Nanobody variants against an Enterococcus DUF771 domain-containing protein

Target, a DUF771 domain-containing protein from Enterococcus (possibly one domain of it): MTQLIESKISIKIPSNLILIEKAKVLELENQSLIGQTWNAKDVTNRLGGKDIRDWKLVFYKHREEVDIKNGGFVKFPTRKGMPWKFHAKMTAHFIDNHWKEFMETKDRF

Starting nanobody (VHH): QLQLVESGGGLVQAGGSMRLSCAASRNIDDYMMGWHRQAPGKQRELVAKILPFEPHYADSVKGRFTISRDNTKNTVYLQMNSLKVEDTAVYYCAALFILTGQLYWGQGTQVTVSS

The site combined a helical stretch of the target, bearing R53, K56, L57, Y60 and K61, with loop residues including P77 to K80, W84, D107 and the C-terminal F109. It was rich in basic and aromatic side chains. Numbering is sequential along each chain and follows no antibody scheme. All structures and binding outcomes here were computed predictions, not measurements. Each round mutated the running best, initially the starting nanobody.

Round 1 made L99K in CDR3, which ranked better than the start and became the running best. The leucine had rested against target K61, whereas the lysine formed a salt bridge with target E64, a plausible source of the gain. Binder K49 also gained a hydrogen bond to the backbone of target F109.

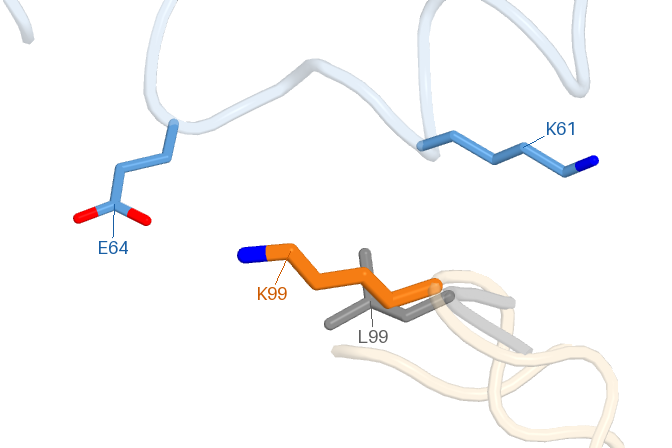
L99K with target K61 and E64, showing the old side chain in gray, the new one in orange and target residues in blue. These views use one predicted model apiece and draw its polar contacts as dashes; a bond that most other predictions lack is treated as absent in the text.

In round 2, G34T in CDR1 scored below the running best and was dropped. Threonine pressed against target F109, which glycine had only grazed. New contacts appeared elsewhere, but binder E54 lost its hold on target W84, suggesting that the added bulk shifted the interface.

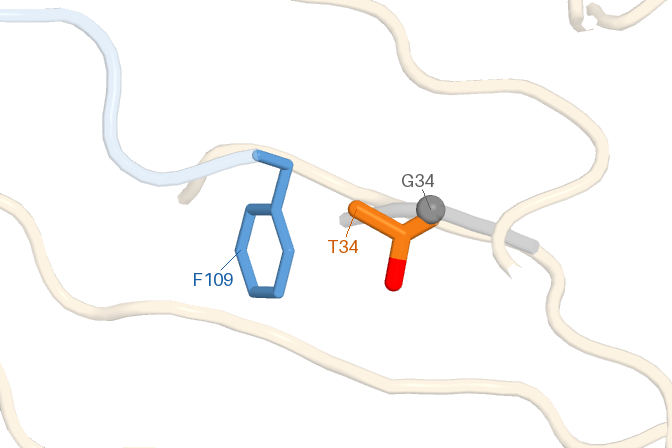
G34T beside target F109.

Round 3 tried K49M in CDR2, which was computed to be unfavorable and was not kept. The lysine lay near the like charge of target R53, but also formed a salt bridge with target D107. Methionine touched target R53 and F109 while giving up that bridge and the hydrogen bond to the F109 backbone. These polar contacts apparently outweighed any repulsion.

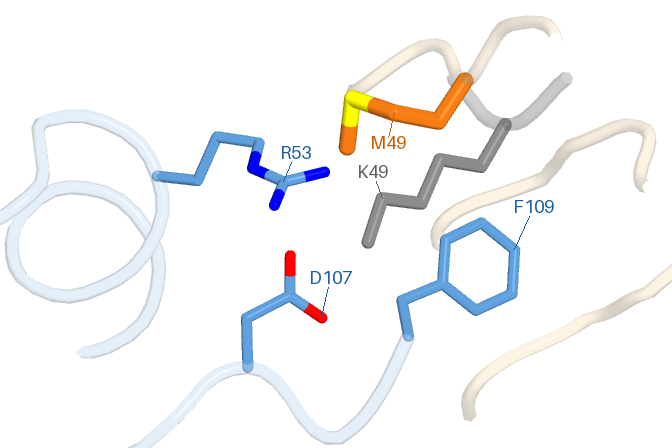
K49M with target R53, D107 and F109.

F53V in CDR2, the mutation of round 4, scored above the running best and was carried forward. Phenylalanine had lain along target P77, T78 and R79, and valine retained T78 and R79. A compact side chain may fit this loop more easily, though no new contact explained the gain.

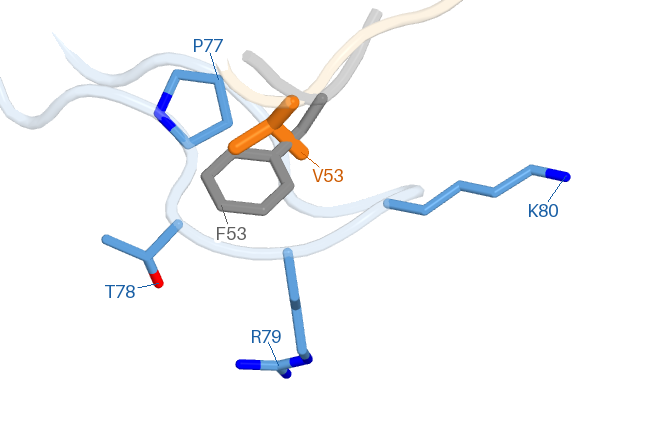
F53V with target P77, T78, R79 and K80.

Round 5 paired K49F with V53T, ranked far worse and was discarded. Phenylalanine met target R53 and F109 but could not replace the salt bridge to target D107. Threonine kept valine's contacts and added a hydrogen bond to the backbone of target P77. The lost bridge echoed round 3, but the cost could not be divided between the mutations.

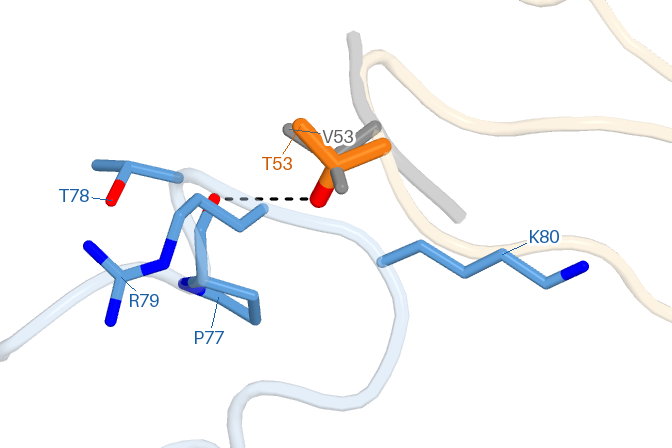
V53T beside the target loop from P77 to K80.

Round 6 tested K49N, which scored below the running best. The shorter, neutral asparagine still touched target F109 but made no bridge to target D107. A polar replacement had now lost ground as the nonpolar ones had, pointing to the charge as the useful feature. Lysine stayed.

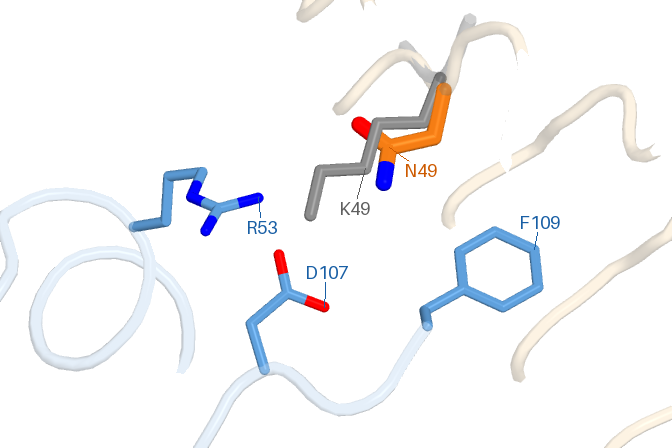
K49N with target R53, D107 and F109.

In round 7, P52N in CDR2 ranked about level with the running best and was not adopted. Asparagine preserved proline's contact with target Y60 and added hydrogen bonds to that residue and to the backbone of target P77. Such bonds may only repay the cost of taking an amide out of water.

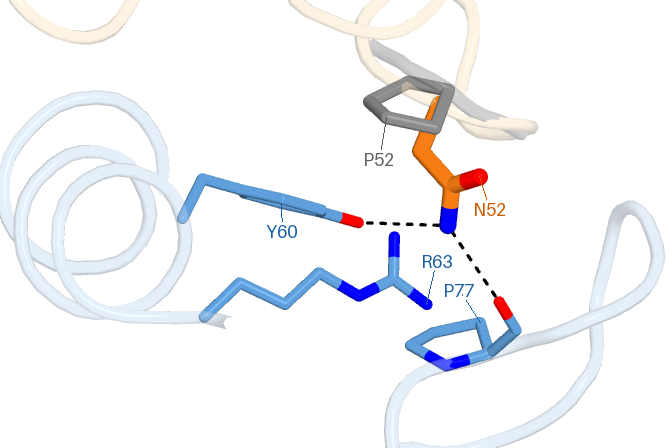
P52N with target Y60, R63 and P77.

Round 8 combined L51W and P52Y in CDR2 with I98M in CDR3, a set that was computed to be strongly unfavorable and was dropped. The original residues had all touched target Y60, and the variant could not be placed reliably on the target. Crowding around that tyrosine was one possible cause.

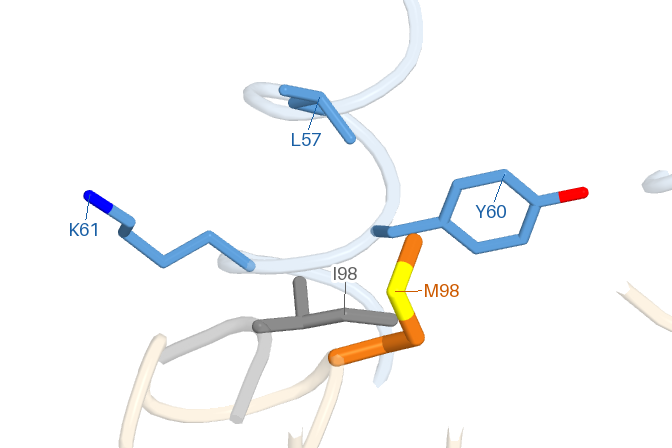
I98M with target L57, Y60 and K61.

M32W in CDR1 followed in round 9 and scored far below the running best. Tryptophan kept methionine's contact with target F109 and reached target L57 and Y60. However, binder L51 lost target Y60, and binder E54 lost its salt bridge to target K56. The large ring seemed to disturb CDR2, and methionine was retained.

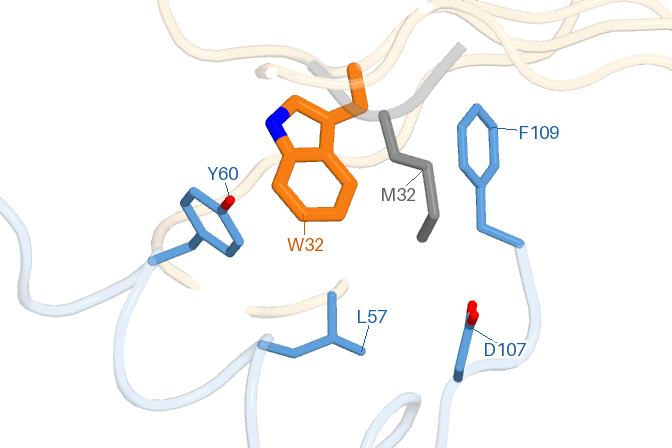
M32W with target L57, Y60, D107 and F109.

Round 10 made E54M in CDR2, which ranked far worse and was discarded. Glutamate had formed a salt bridge with target K56, a hydrogen bond with target W84 and a contact with target P77. Methionine only brushed target K80 and G81. As a lone mutation, it gave good reason to regard the carboxylate as an anchor of the predicted binding.

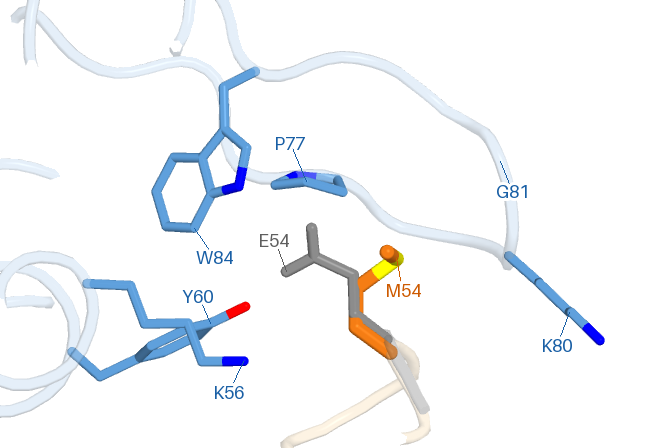
E54M with target K56, P77, K80, G81 and W84.

In round 11, G34Y, L51I and V53S together were computed to be highly unfavorable, and none was kept. Previously the glycine had sat near target F109, the leucine against target K56 and Y60, and the valine against target T78 and R79. The variant had no dependable modelled position, so contacts could not show which mutation was responsible.

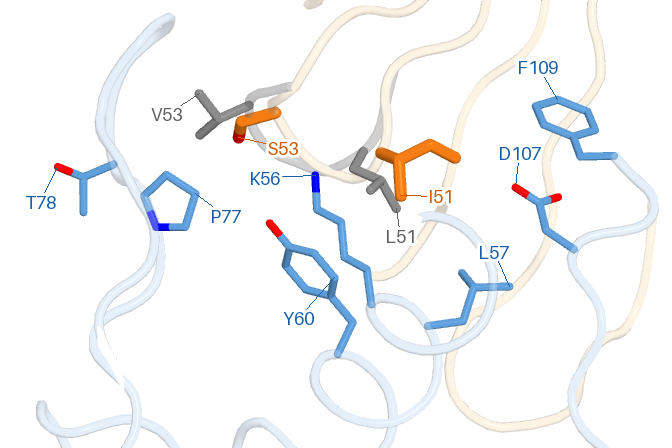
L51I and V53S, laid onto the earlier design's pose, with target residues including K56, Y60, P77 and T78.

Round 12 introduced M32L and P52V, which scored far below the running best and left it unchanged. The new residues still met target F109 and Y60, respectively. Binder E54, however, traded its bonds to target K56 and W84 for contacts with target K80 and G81. This indirect change resembled round 10 and may account for the result.

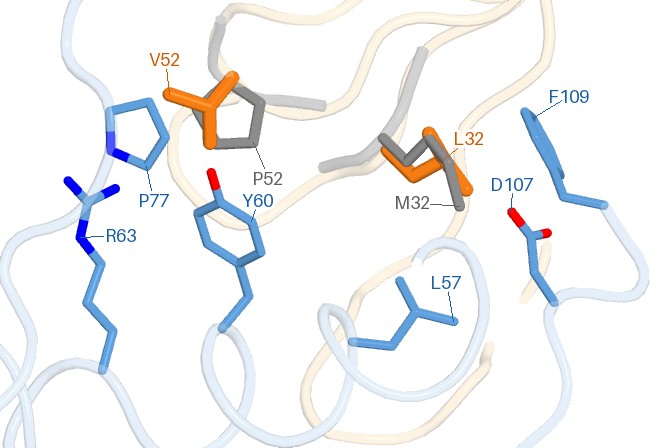
M32L and P52V with target residues including Y60 and F109.

Round 13 brought H56D in CDR2 and L103V in CDR3, and the pair ranked better, becoming the running best. Histidine had simply leaned on target R53, while aspartate formed a salt bridge with it. Valine maintained leucine's contact with target F109. The new charge pair was the likelier contributor, although neither mutation was tested alone.

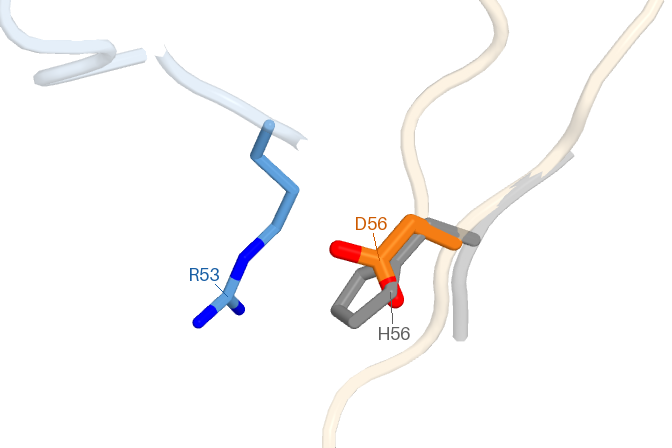
Binder H56D beside target R53.

E54S, in round 14, was computed to be unfavorable, so glutamate remained. Serine made a hydrogen bond to target K56 in place of the salt bridge and no longer reached target P77 or W84. A short, neutral side chain seemed able to do only part of glutamate's job.

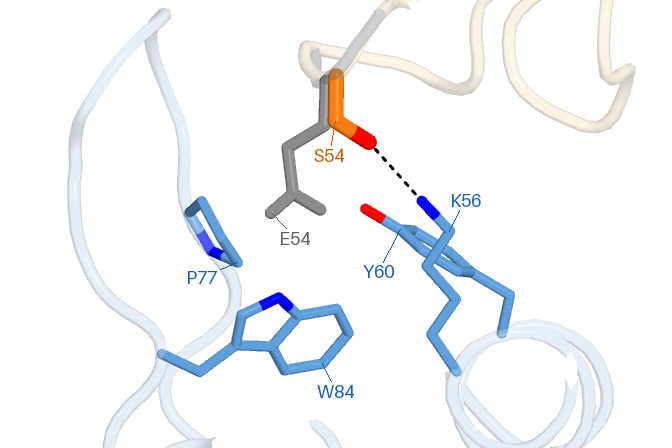
E54S with target K56, Y60, P77 and W84.

Round 15 placed G101R in CDR3, which scored about the same as the running best and was not retained. Glycine had made no consistent contact, and arginine reached target L57. Meanwhile binder K99 lost its salt bridge to target E64, so gain and loss may have cancelled.

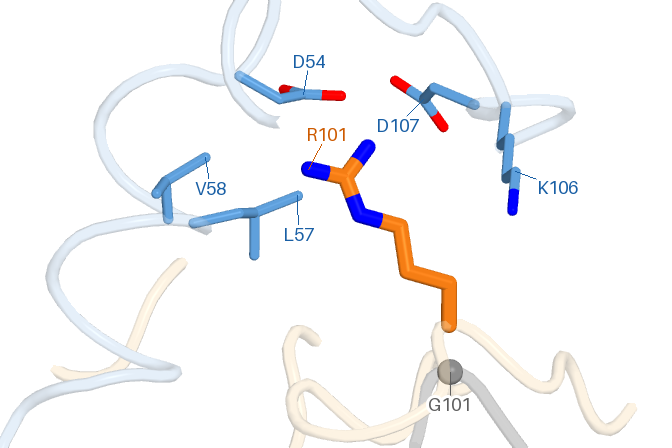
G101R with target D54, L57, V58, K106 and D107.

In round 16, P52G, K99P and G101L were together computed to be favorable, and all were carried forward. Glycine had less contact with target Y60 than the proline it replaced. The new proline gave up the bridge to target E64 and only grazed target K61, while leucine lightly brushed target L57, T105 and K106. These faint contacts did not explain the gain. Binder L51 and V53 picked up target L57 and P77, respectively, so altered backbone flexibility may have let the loops settle differently.

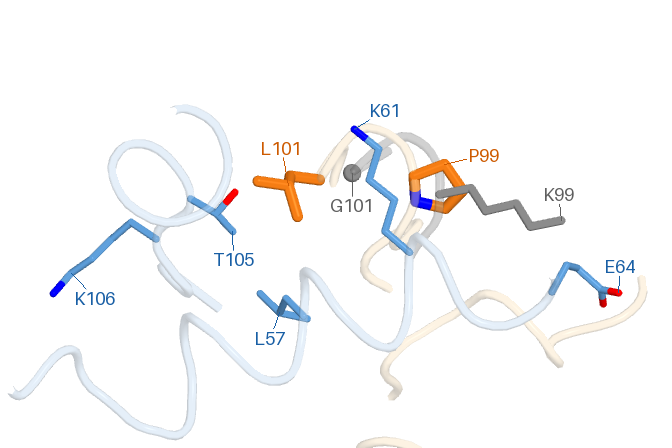
K99P and G101L with target L57, K61, E64, T105 and K106.

Round 17 tried V53S alone, which ranked worse and was dropped. Valine had lain against target P77, T78 and R79. Serine formed a hydrogen bond to the T78 backbone but stayed snug only against R79, suggesting that nonpolar contact mattered more here than an added polar bond.

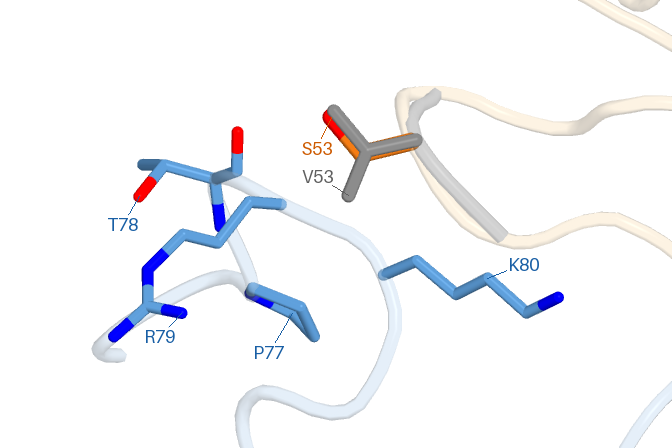
V53S with target P77, T78, R79 and K80.

The overall best was the design from round 16, which differed from the start by P52G, F53V, H56D, L99P, G101L and L103V. It ranked far better than the start, and its interface was predicted with confidence.

Its sequence: QLQLVESGGGLVQAGGSMRLSCAASRNIDDYMMGWHRQAPGKQRELVAKILGVEPDYADSVKGRFTISRDNTKNTVYLQMNSLKVEDTAVYYCAALFIPTLQVYWGQGTQVTVSS

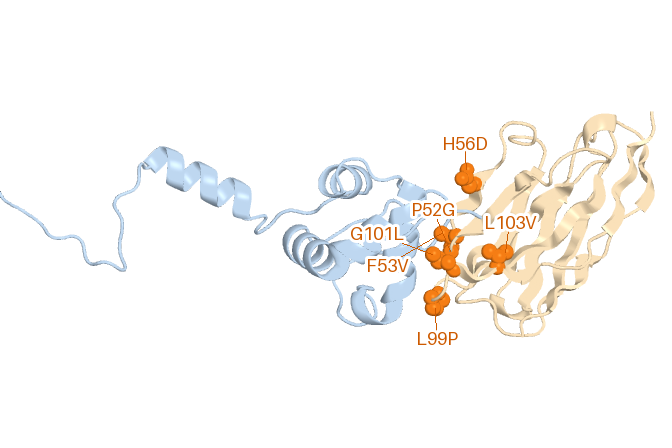
The whole final complex, with the target in pale blue, the binder in pale orange and side chains that differ from the start as orange spheres.

Against this target, the predictions favored matched charges around nonpolar contacts. Binder position 54 called for glutamate to engage target K56 and W84, and position 49 for lysine to pair with target D107. Aspartate at binder position 56 probably helped by pairing with target R53. Binder M32, H36, A94, L96 and V103 surrounded target F109, while binder L51 and I98 covered the helix around target Y60, though most of these were never varied alone. At binder position 53, compact, nonpolar valine did better than phenylalanine or serine. Binder G52, P99 and L101 were supported only as a set.

The predictions disfavored removing the charge at binder position 49 or 54, adding bulk at 32 or 34, and exchanging nonpolar contact at 53 for a hydrogen bond. Large aromatics at 51 and 52 were also suspect, though tried only in combination. They also argued against mutations elsewhere that cost binder E54 its salt bridge to target K56 or its hydrogen bond to target W84.